Mutating a nanobody against a MoaD/ThiS family protein

The target was a MoaD/ThiS family protein from a Deltaproteobacteria bacterium.

Target sequence: MARVRVKLAGMIERRMVNQVYEEELEKELRLKELFERLDKKGGRSKRYFKQMLKLPIQPVLLINGEQSDLPEALEKVVKDGDEIALLMPMAGG

Starting nanobody, numbered sequentially along the chain: QVQLQESGGGLVQPGGSLRLSCAASGLISNTLFESWYRQAPGKERELVATTRHRDGATQYADSVKGRFTISRDNAKNTVSLQMNSLKPEDTAVYYCNLLILREGDVYSYWGQGTQVTVSS

Co-folded model of the target and the binder:
């Protein structure tokens, strides 16, 4: 069982998103599968990971405080204690 | 500490041009995004243009596409906004923003702003 924390923050088109997820994974997941799982919990209009990854400018992905390259890092297996952030520029202030 | 200073604002006629510049100084490492925001009186601050530092990819607000161009000079730690075909609706205070990764944490730094006024 892996315990992971995911932060999703920044502008998606005209909407500011700031979400934090804490998940317990009973099976091995790749990062893309984790993002898909989190999107399913939010419902159809709240598929924020999918939306952010489709933007013309790619978000910044941090794994444990270090930048990882997209799309390649989406294939990485999520480990217990991982802290993951997917970031775009924030709304002001 | 990172410090940002905008310059290049002023009064210009509709259809005119201005070039804004943002000089960054201090402990600057691992910049993630360079951005320009603007805030008109009585309105919320809005994102105008951004670059992804690592690869230089850009994104613009729909209201400024084709008229504004963001660019950066990494050697001088500056980011600029070329504003062409200016309209009265572009009147606002323009702010430079850096999103920086430092020691595993993300920090957002803002300049003090520069006024742009488009009026005849």
């Amino acid at each position: 069982m892996a315990r992971v924390r995911v932060k999703l923050a920044g502008m998606i088109e005209r909407r500011m998103v700031n979400q934090v997820y804490e998940e317990e994974l009973e099976k091995e997941l790749r990062l893309k599968e984790l993002f898909e799982r989190l999107d399913k919990k939010g419902g159809r209009s709240k598929r924020y990971f999918k939306q952010m990854l489709k933007l013309p400018i790619q978000p910044v992905l941090l794994i444990n405080g270090e930048q990882s390259d997209l799309p390649e890092a989406l294939e990485k297996v999520v480990k217990d204690g991982d802290e993951i952030a997917l970031l775009m520029p924030m709304a002001g202030g | 500490q990172v410090q940002l200073q905008e310059s290049g604002g002023g009064l210009v006629q509709p259809g005119g041009s201005l070039r804004l510049s943002c000089a960054a100084s201090g402990l600057i490492s691992n910049t993630l995004f360079e951005s320009w925001y603007r805030q008109a009186p009585g309105k919320e601050r809005e994102l105008v243009a951004t670059t992804r530092h690592r690869d230089g990819a850009t994104q613009y607000a729909d209201s400024v596409k084709g008229r504004f161009t963001i660019s950066r000079d990494n050697a001088k730690n500056t980011v600029s906004l070329q504003m062409n075909s200016l309209k009265p609706e572009d009147t606002a205070v323009y702010y430079c923003n850096l999103l920086i990764l430092r020691e595993g944490d993300v920090y957002s730094y803002w300049g003090q702003g520069t006024q742009v006024t488009v009026s005849s």

No affinity measurements support what follows; the structures and binding outcomes are all computed predictions.

The thing to know about the first candidate, L99V+G104N, is that it was predicted to weaken binding greatly. Both mutations lay in the binder's CDR3. L99 had only grazed target M88, and the smaller valine grazed target M90 instead. G104 had brushed target G65, and the asparagine added a faint contact with target N64. These marginal changes did not explain so large a loss, and neither mutation could be blamed separately. The starting design remained the baseline.

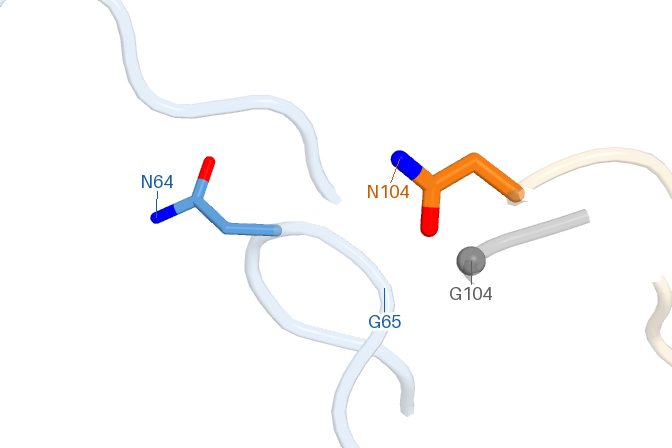
G104N beside target N64 and G65, with the old side chain in gray, the new one in orange and target residues in blue. Only one of the repeated predictions is pictured each time, with dashes for its possible hydrogen bonds; the discussion ignores those that don't recur across predictions.

At a glance, I28T+R52K seemed to help predicted binding. Position 28, in CDR1, made no lasting contact with the target as either residue. In CDR2, R52 had rested against target I57 and hydrogen-bonded to the backbone of target Q58. The lysine kept those interactions, leaned on Q58 as well, and extended the hydrogen bonding to the backbone of target P59. A long, positively charged side chain suits such a loop, because its stem can lie along nonpolar atoms while its tip reaches backbone carbonyls. Elsewhere, binder W110 gained contact with target G93, and binder V106 slipped off target L87. The pair shared the credit and became the new baseline.

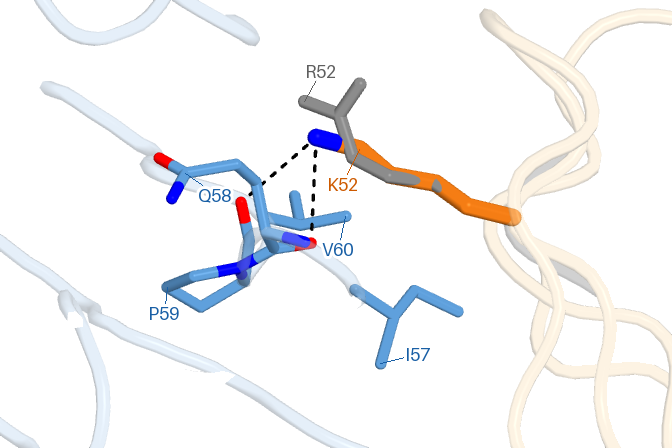
R52K with target I57, Q58, P59 and V60.

With L32N in place, predicted binding was far weaker than for the baseline. L32, in CDR1, had sat against target V60, and with asparagine there the nanobody could no longer be placed reliably on the target. Asparagine is close to leucine in size but polar, so the likely cost was the loss of a hydrophobic partner for that valine. The mutation was dropped.

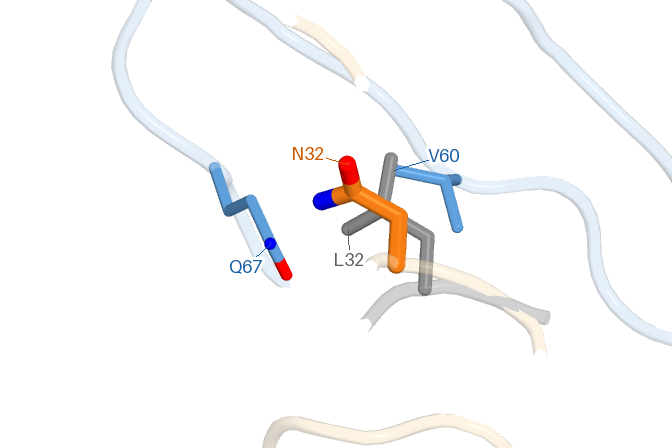
L32N with target V60 and Q67.

For L99M, the predicted change in binding was an increase. The CDR3 leucine had made no persistent contact in this baseline, whereas methionine reached target L87, on a strand. Methionine is longer, unbranched and flexible, which may have let it settle against a nonpolar surface that leucine reached poorly. Binder W110 lost its contact with target G92, but the net effect was favorable, and L99M joined the baseline.

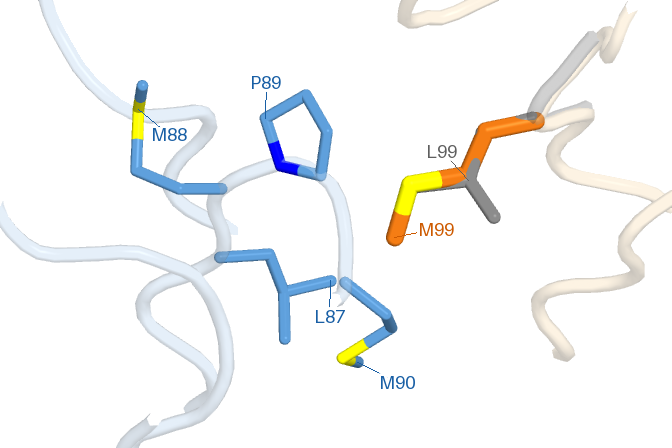
L99M with target L87, M88, P89 and M90.

In summary, T50S+A57L was a large predicted setback. Both positions lay in CDR2, where T50 had pressed against target P89 and A57 against target I57. Serine, lacking threonine's methyl group, only skimmed target I57 and P89. Leucine, despite its extra bulk, merely brushed target P56 and I57. Nearby contacts rearranged, with binder M99 moving from target L87 to M90. A looser fit at 50, crowding at 57, or both could have been responsible, and the baseline stayed as it was.

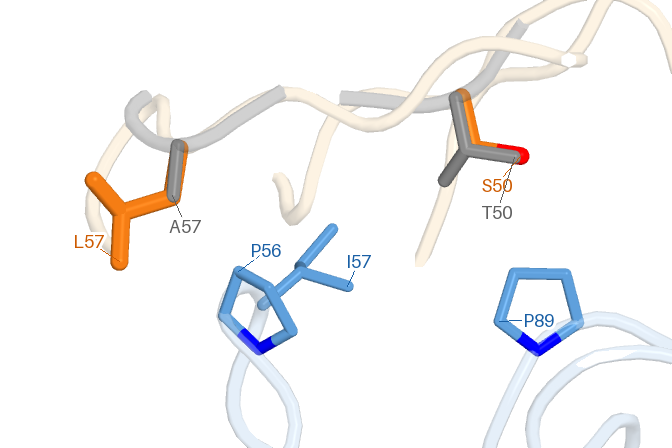
T50S+A57L with target P56, I57 and P89.

The main point about K52R is that it left the predicted interaction about the same. The restored arginine did just what lysine had done, lying against target I57 and Q58 and hydrogen-bonding to the backbone of Q58 and P59. Either long, basic residue appeared to serve, which cautioned against crediting lysine itself for the earlier gain from I28T+R52K. The baseline kept K52.

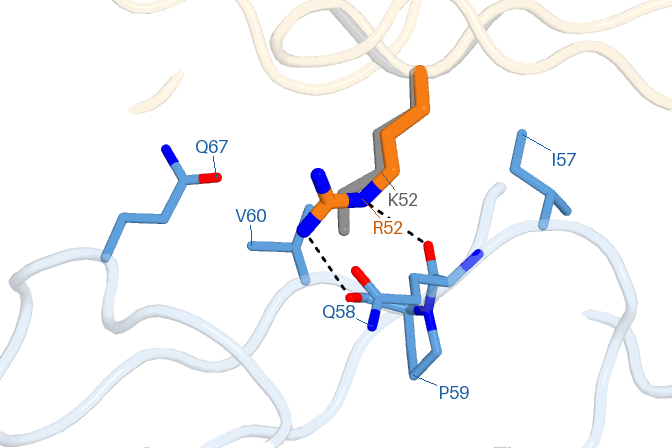
K52R with target I57, Q58, P59, V60 and Q67.

On a quick look, T51S+R54S seemed to hurt predicted binding. In CDR2, position 51 only grazed target I57 before and after. R54, however, had lain against target Q67 and formed a salt bridge with target D69, and the short, uncharged serine kept neither interaction. Losing that charge pair was the more plausible cause, although R54S was not tested alone. Neither mutation was kept.

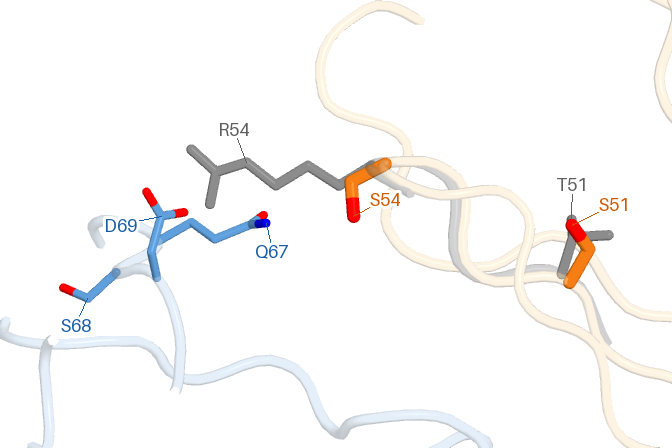
T51S+R54S with target Q67, S68 and D69.

With T51M in place, modelled binding was about the same as for the baseline. Methionine, like threonine, made only glancing contact with target I57, suggesting that this side chain contributed little to the interface. Elsewhere, binder R45 gained a hydrogen bond to the backbone of target G92, and binder M99 lost contact with target L87. The baseline did not change.

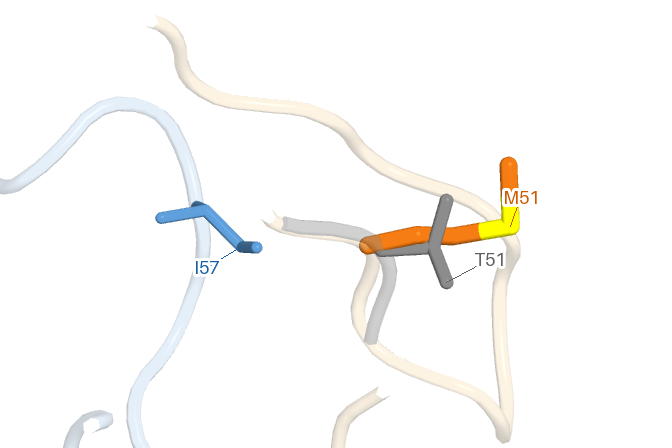
T51M with target I57.

For K52R+A57G, the computed binding went up. Arginine again matched lysine's contacts with target I57, Q58 and P59, and since K52R alone had been neutral on this same baseline, the gain pointed to A57G or to the two acting together. Surprisingly, glycine touched target I57 less than alanine had. Removing the methyl group, or freeing the CDR2 backbone, may have let the nanobody sit more comfortably, which would also fit the poor showing of the candidate with leucine there.

The new contacts appeared in the framework, along the target's C-terminal tail. Binder Y37 met target G93, binder L47 formed a backbone-to-backbone hydrogen bond with target A91, and binder R45 exchanged its packing against target G92 for a hydrogen bond to that residue's backbone. Binder M99 lost contact with target L87. The R45 bond and the M99 loss had also accompanied the neutral T51M, so they were unlikely to explain the gain by themselves. Both mutations entered the baseline.

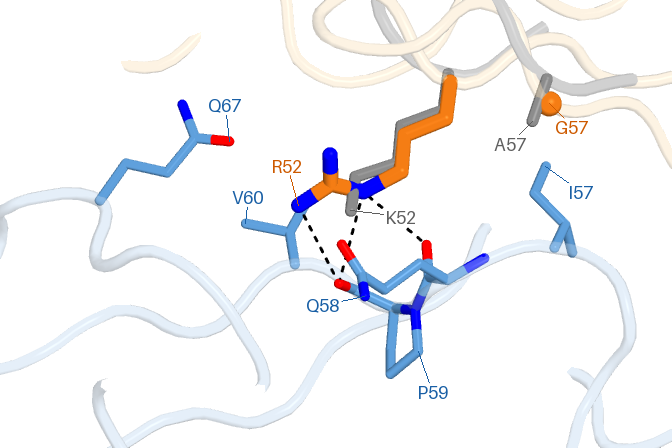
K52R+A57G with target I57, Q58, P59, V60 and Q67.

The verdict on F33I+D55S was a severe predicted setback. F33, in CDR1, had been at the heart of the interface, touching target I57, P59, V60, M88 and P89, while D55, in CDR2, had only brushed target Q58. The mutant had no dependable bound arrangement. Isoleucine is hydrophobic but lacks a broad, flat ring, so it probably could not span that patch, though D55S may also have contributed. The baseline was retained.

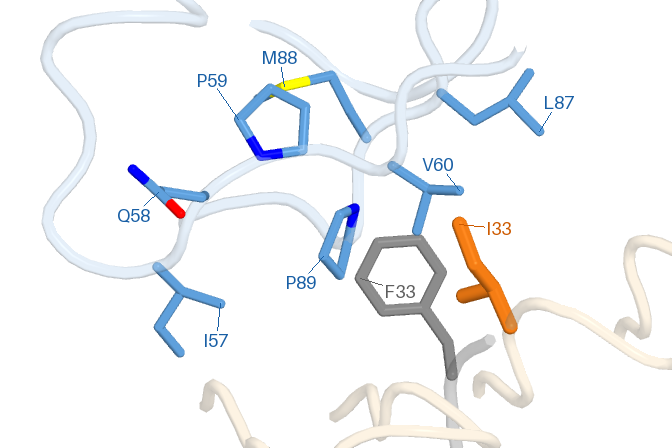
F33I with target I57, Q58, P59, V60, L87, M88 and P89.

What matters about R52I+G104N is that it sharply weakened the predicted interaction. Isoleucine has no side-chain hydrogen-bond donor, and position 52 gave up its bonds to the backbone of target Q58 and P59, resting against target V60 instead. N104 only skimmed target G65 and E83. The whole nanobody shifted: binder L32 left target V60 and binder F33 left target I57, while binder Y37 moved from target G93 to M90 and A91. Loss of the backbone anchor was a reasonable explanation, but G104N had also been part of an earlier poor candidate and could not be cleared. Both were discarded.

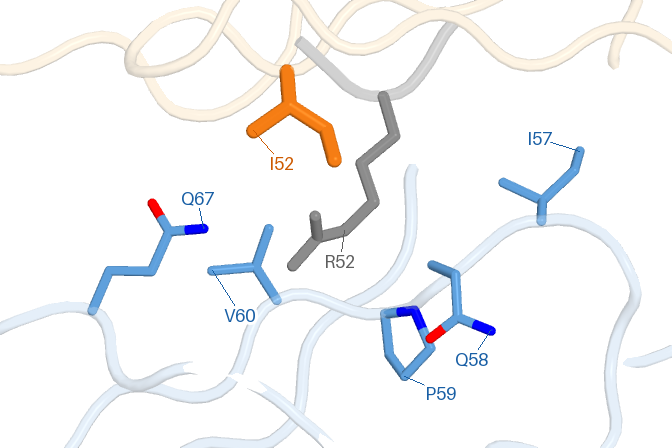
R52I with target I57, Q58, P59, V60 and Q67.

In brief, L32R seemed to hurt predicted binding badly. The leucine's contact with target V60 gave way to a complex with no trustworthy placement. Arginine is long and charged where asparagine was short and neutral, yet the result was the same, supporting the inference that this spot needed a compact hydrophobic group. The baseline kept L32.

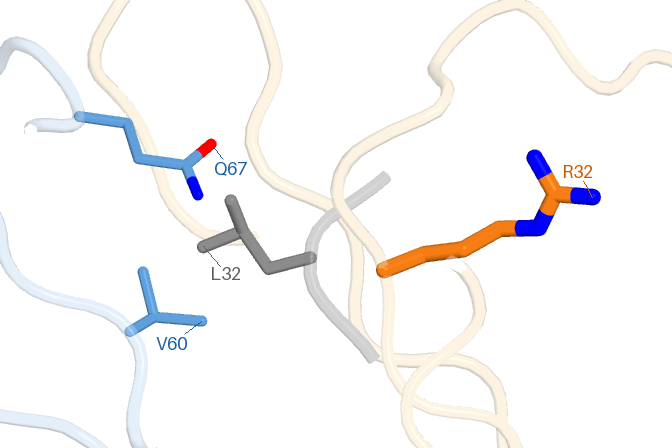
L32R with target V60 and Q67.

With L32S+V106Y in place, binding was expected to be much weaker than for the baseline. The small, polar serine replaced the leucine that covered target V60, and a bulky tyrosine replaced a CDR3 valine that had lightly touched target L62 and L87. No reliable binding position emerged. Given the other polar replacements at 32, L32S could well have been enough, so little could be learned about V106Y. Neither was carried forward.

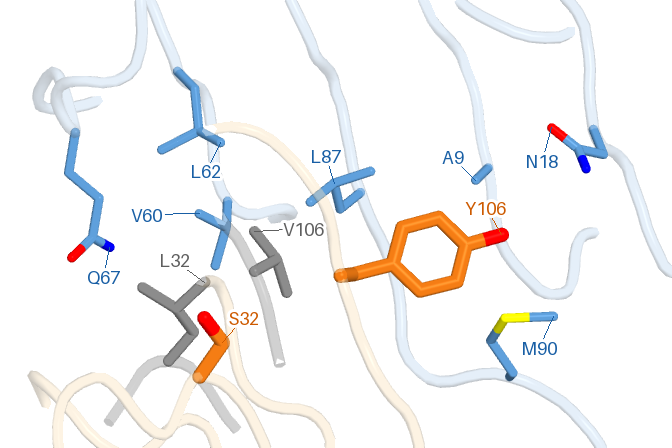
L32S+V106Y with target A9, N18, V60, L62, Q67, L87 and M90.

For D105E, the predicted change in binding was essentially none. This CDR3 position had no sustained target contact as either aspartate or glutamate, and the swap preserved its charge. Binder Y37 lost its contact with target G93 at no evident cost. The baseline kept D105.

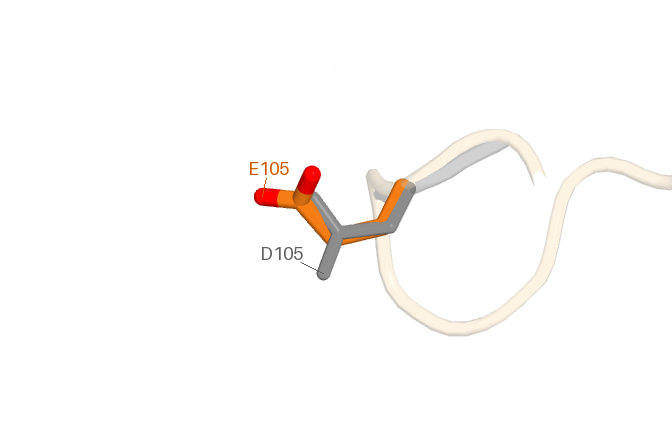
D105E, with no target residue near enough to be drawn.

Overall, F33L+G104N was a major predicted setback. The ring's contacts with target I57, P59, V60, M88 and P89, and the glycine's light touch on target G65, gave way to an uncertain placement of the whole nanobody. As with isoleucine, an aliphatic side chain may have been unable to stand in for phenylalanine, but G104N again clouded the reading. The baseline was unchanged.

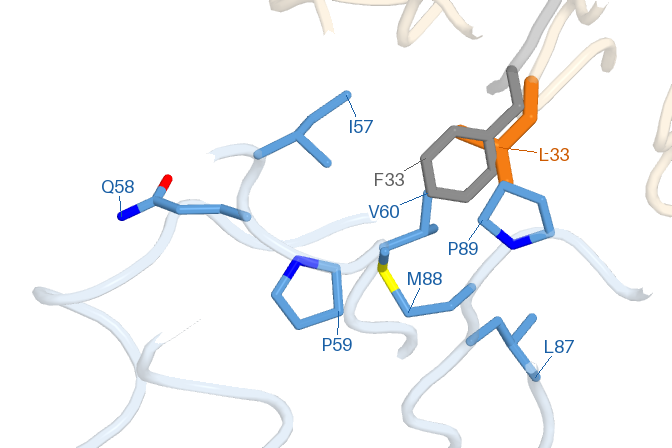
F33L with target I57, Q58, P59, V60, L87, M88 and P89.

The thing to note about L32R+T58Q is that it greatly weakened the modelled interaction. Binder L32 had lain against target V60, and binder T58, in CDR2, had just grazed target I57; the mutant could not be positioned with any confidence. L32R alone had already done the same, so T58Q offered no rescue and its own effect remained unknown. The pair was set aside.

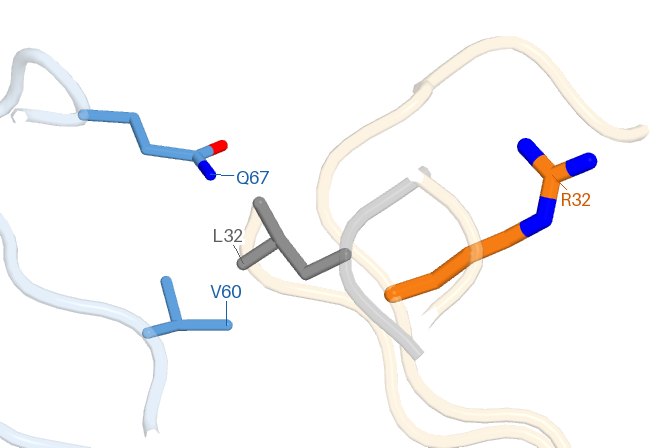
L32R with target V60 and Q67.

The best design overall was the baseline established by K52R+A57G. It differed from the start by I28T+A57G+L99M, position 52 having returned to arginine. Its predicted binding was far better than that of the starting nanobody, and its interface was modelled with confidence.

Final sequence: QVQLQESGGGLVQPGGSLRLSCAASGLTSNTLFESWYRQAPGKERELVATTRHRDGGTQYADSVKGRFTISRDNAKNTVSLQMNSLKPEDTAVYYCNLMILREGDVYSYWGQGTQVTVSS

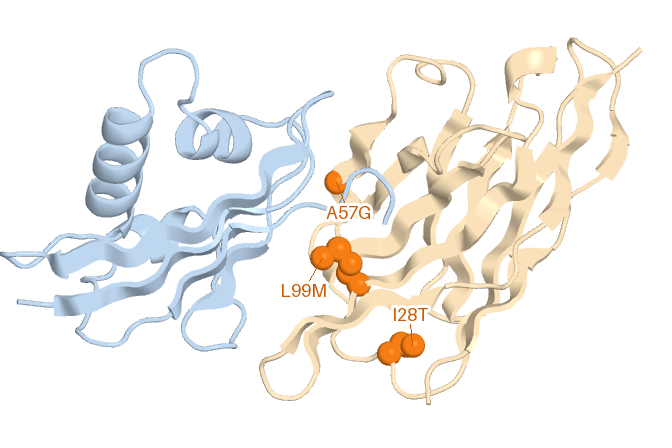
The whole final complex, with the target in pale blue, the binder in pale orange and the side chains that differ from the start as orange spheres.

For this target, the predictions favored a hydrophobic center, with an aromatic ring at binder position 33 spanning target I57, P59, V60, M88 and P89, and leucine at 32 against target V60. Around it they favored arginine or lysine at 52 for the backbone of target Q58 and P59, and probably arginine at 54 for target Q67 and D69. Glycine was preferred at 57, and methionine at 99, where it finally rested on target P89. The best model also placed binder T50 against target I57 and P89, binder L101 against target L62, and binder D62 in a salt bridge with target R14, while framework residues Y37, R45, L47 and W110 held the target's tail from M90 to G93.

The predictions argued most clearly against polar or charged residues at binder position 32. On evidence from paired mutations only, they also disfavored losing the ring at 33, removing the basic side chain at 52 or 54, combining a smaller residue at 50 with a bulkier one at 57, and placing asparagine at 104.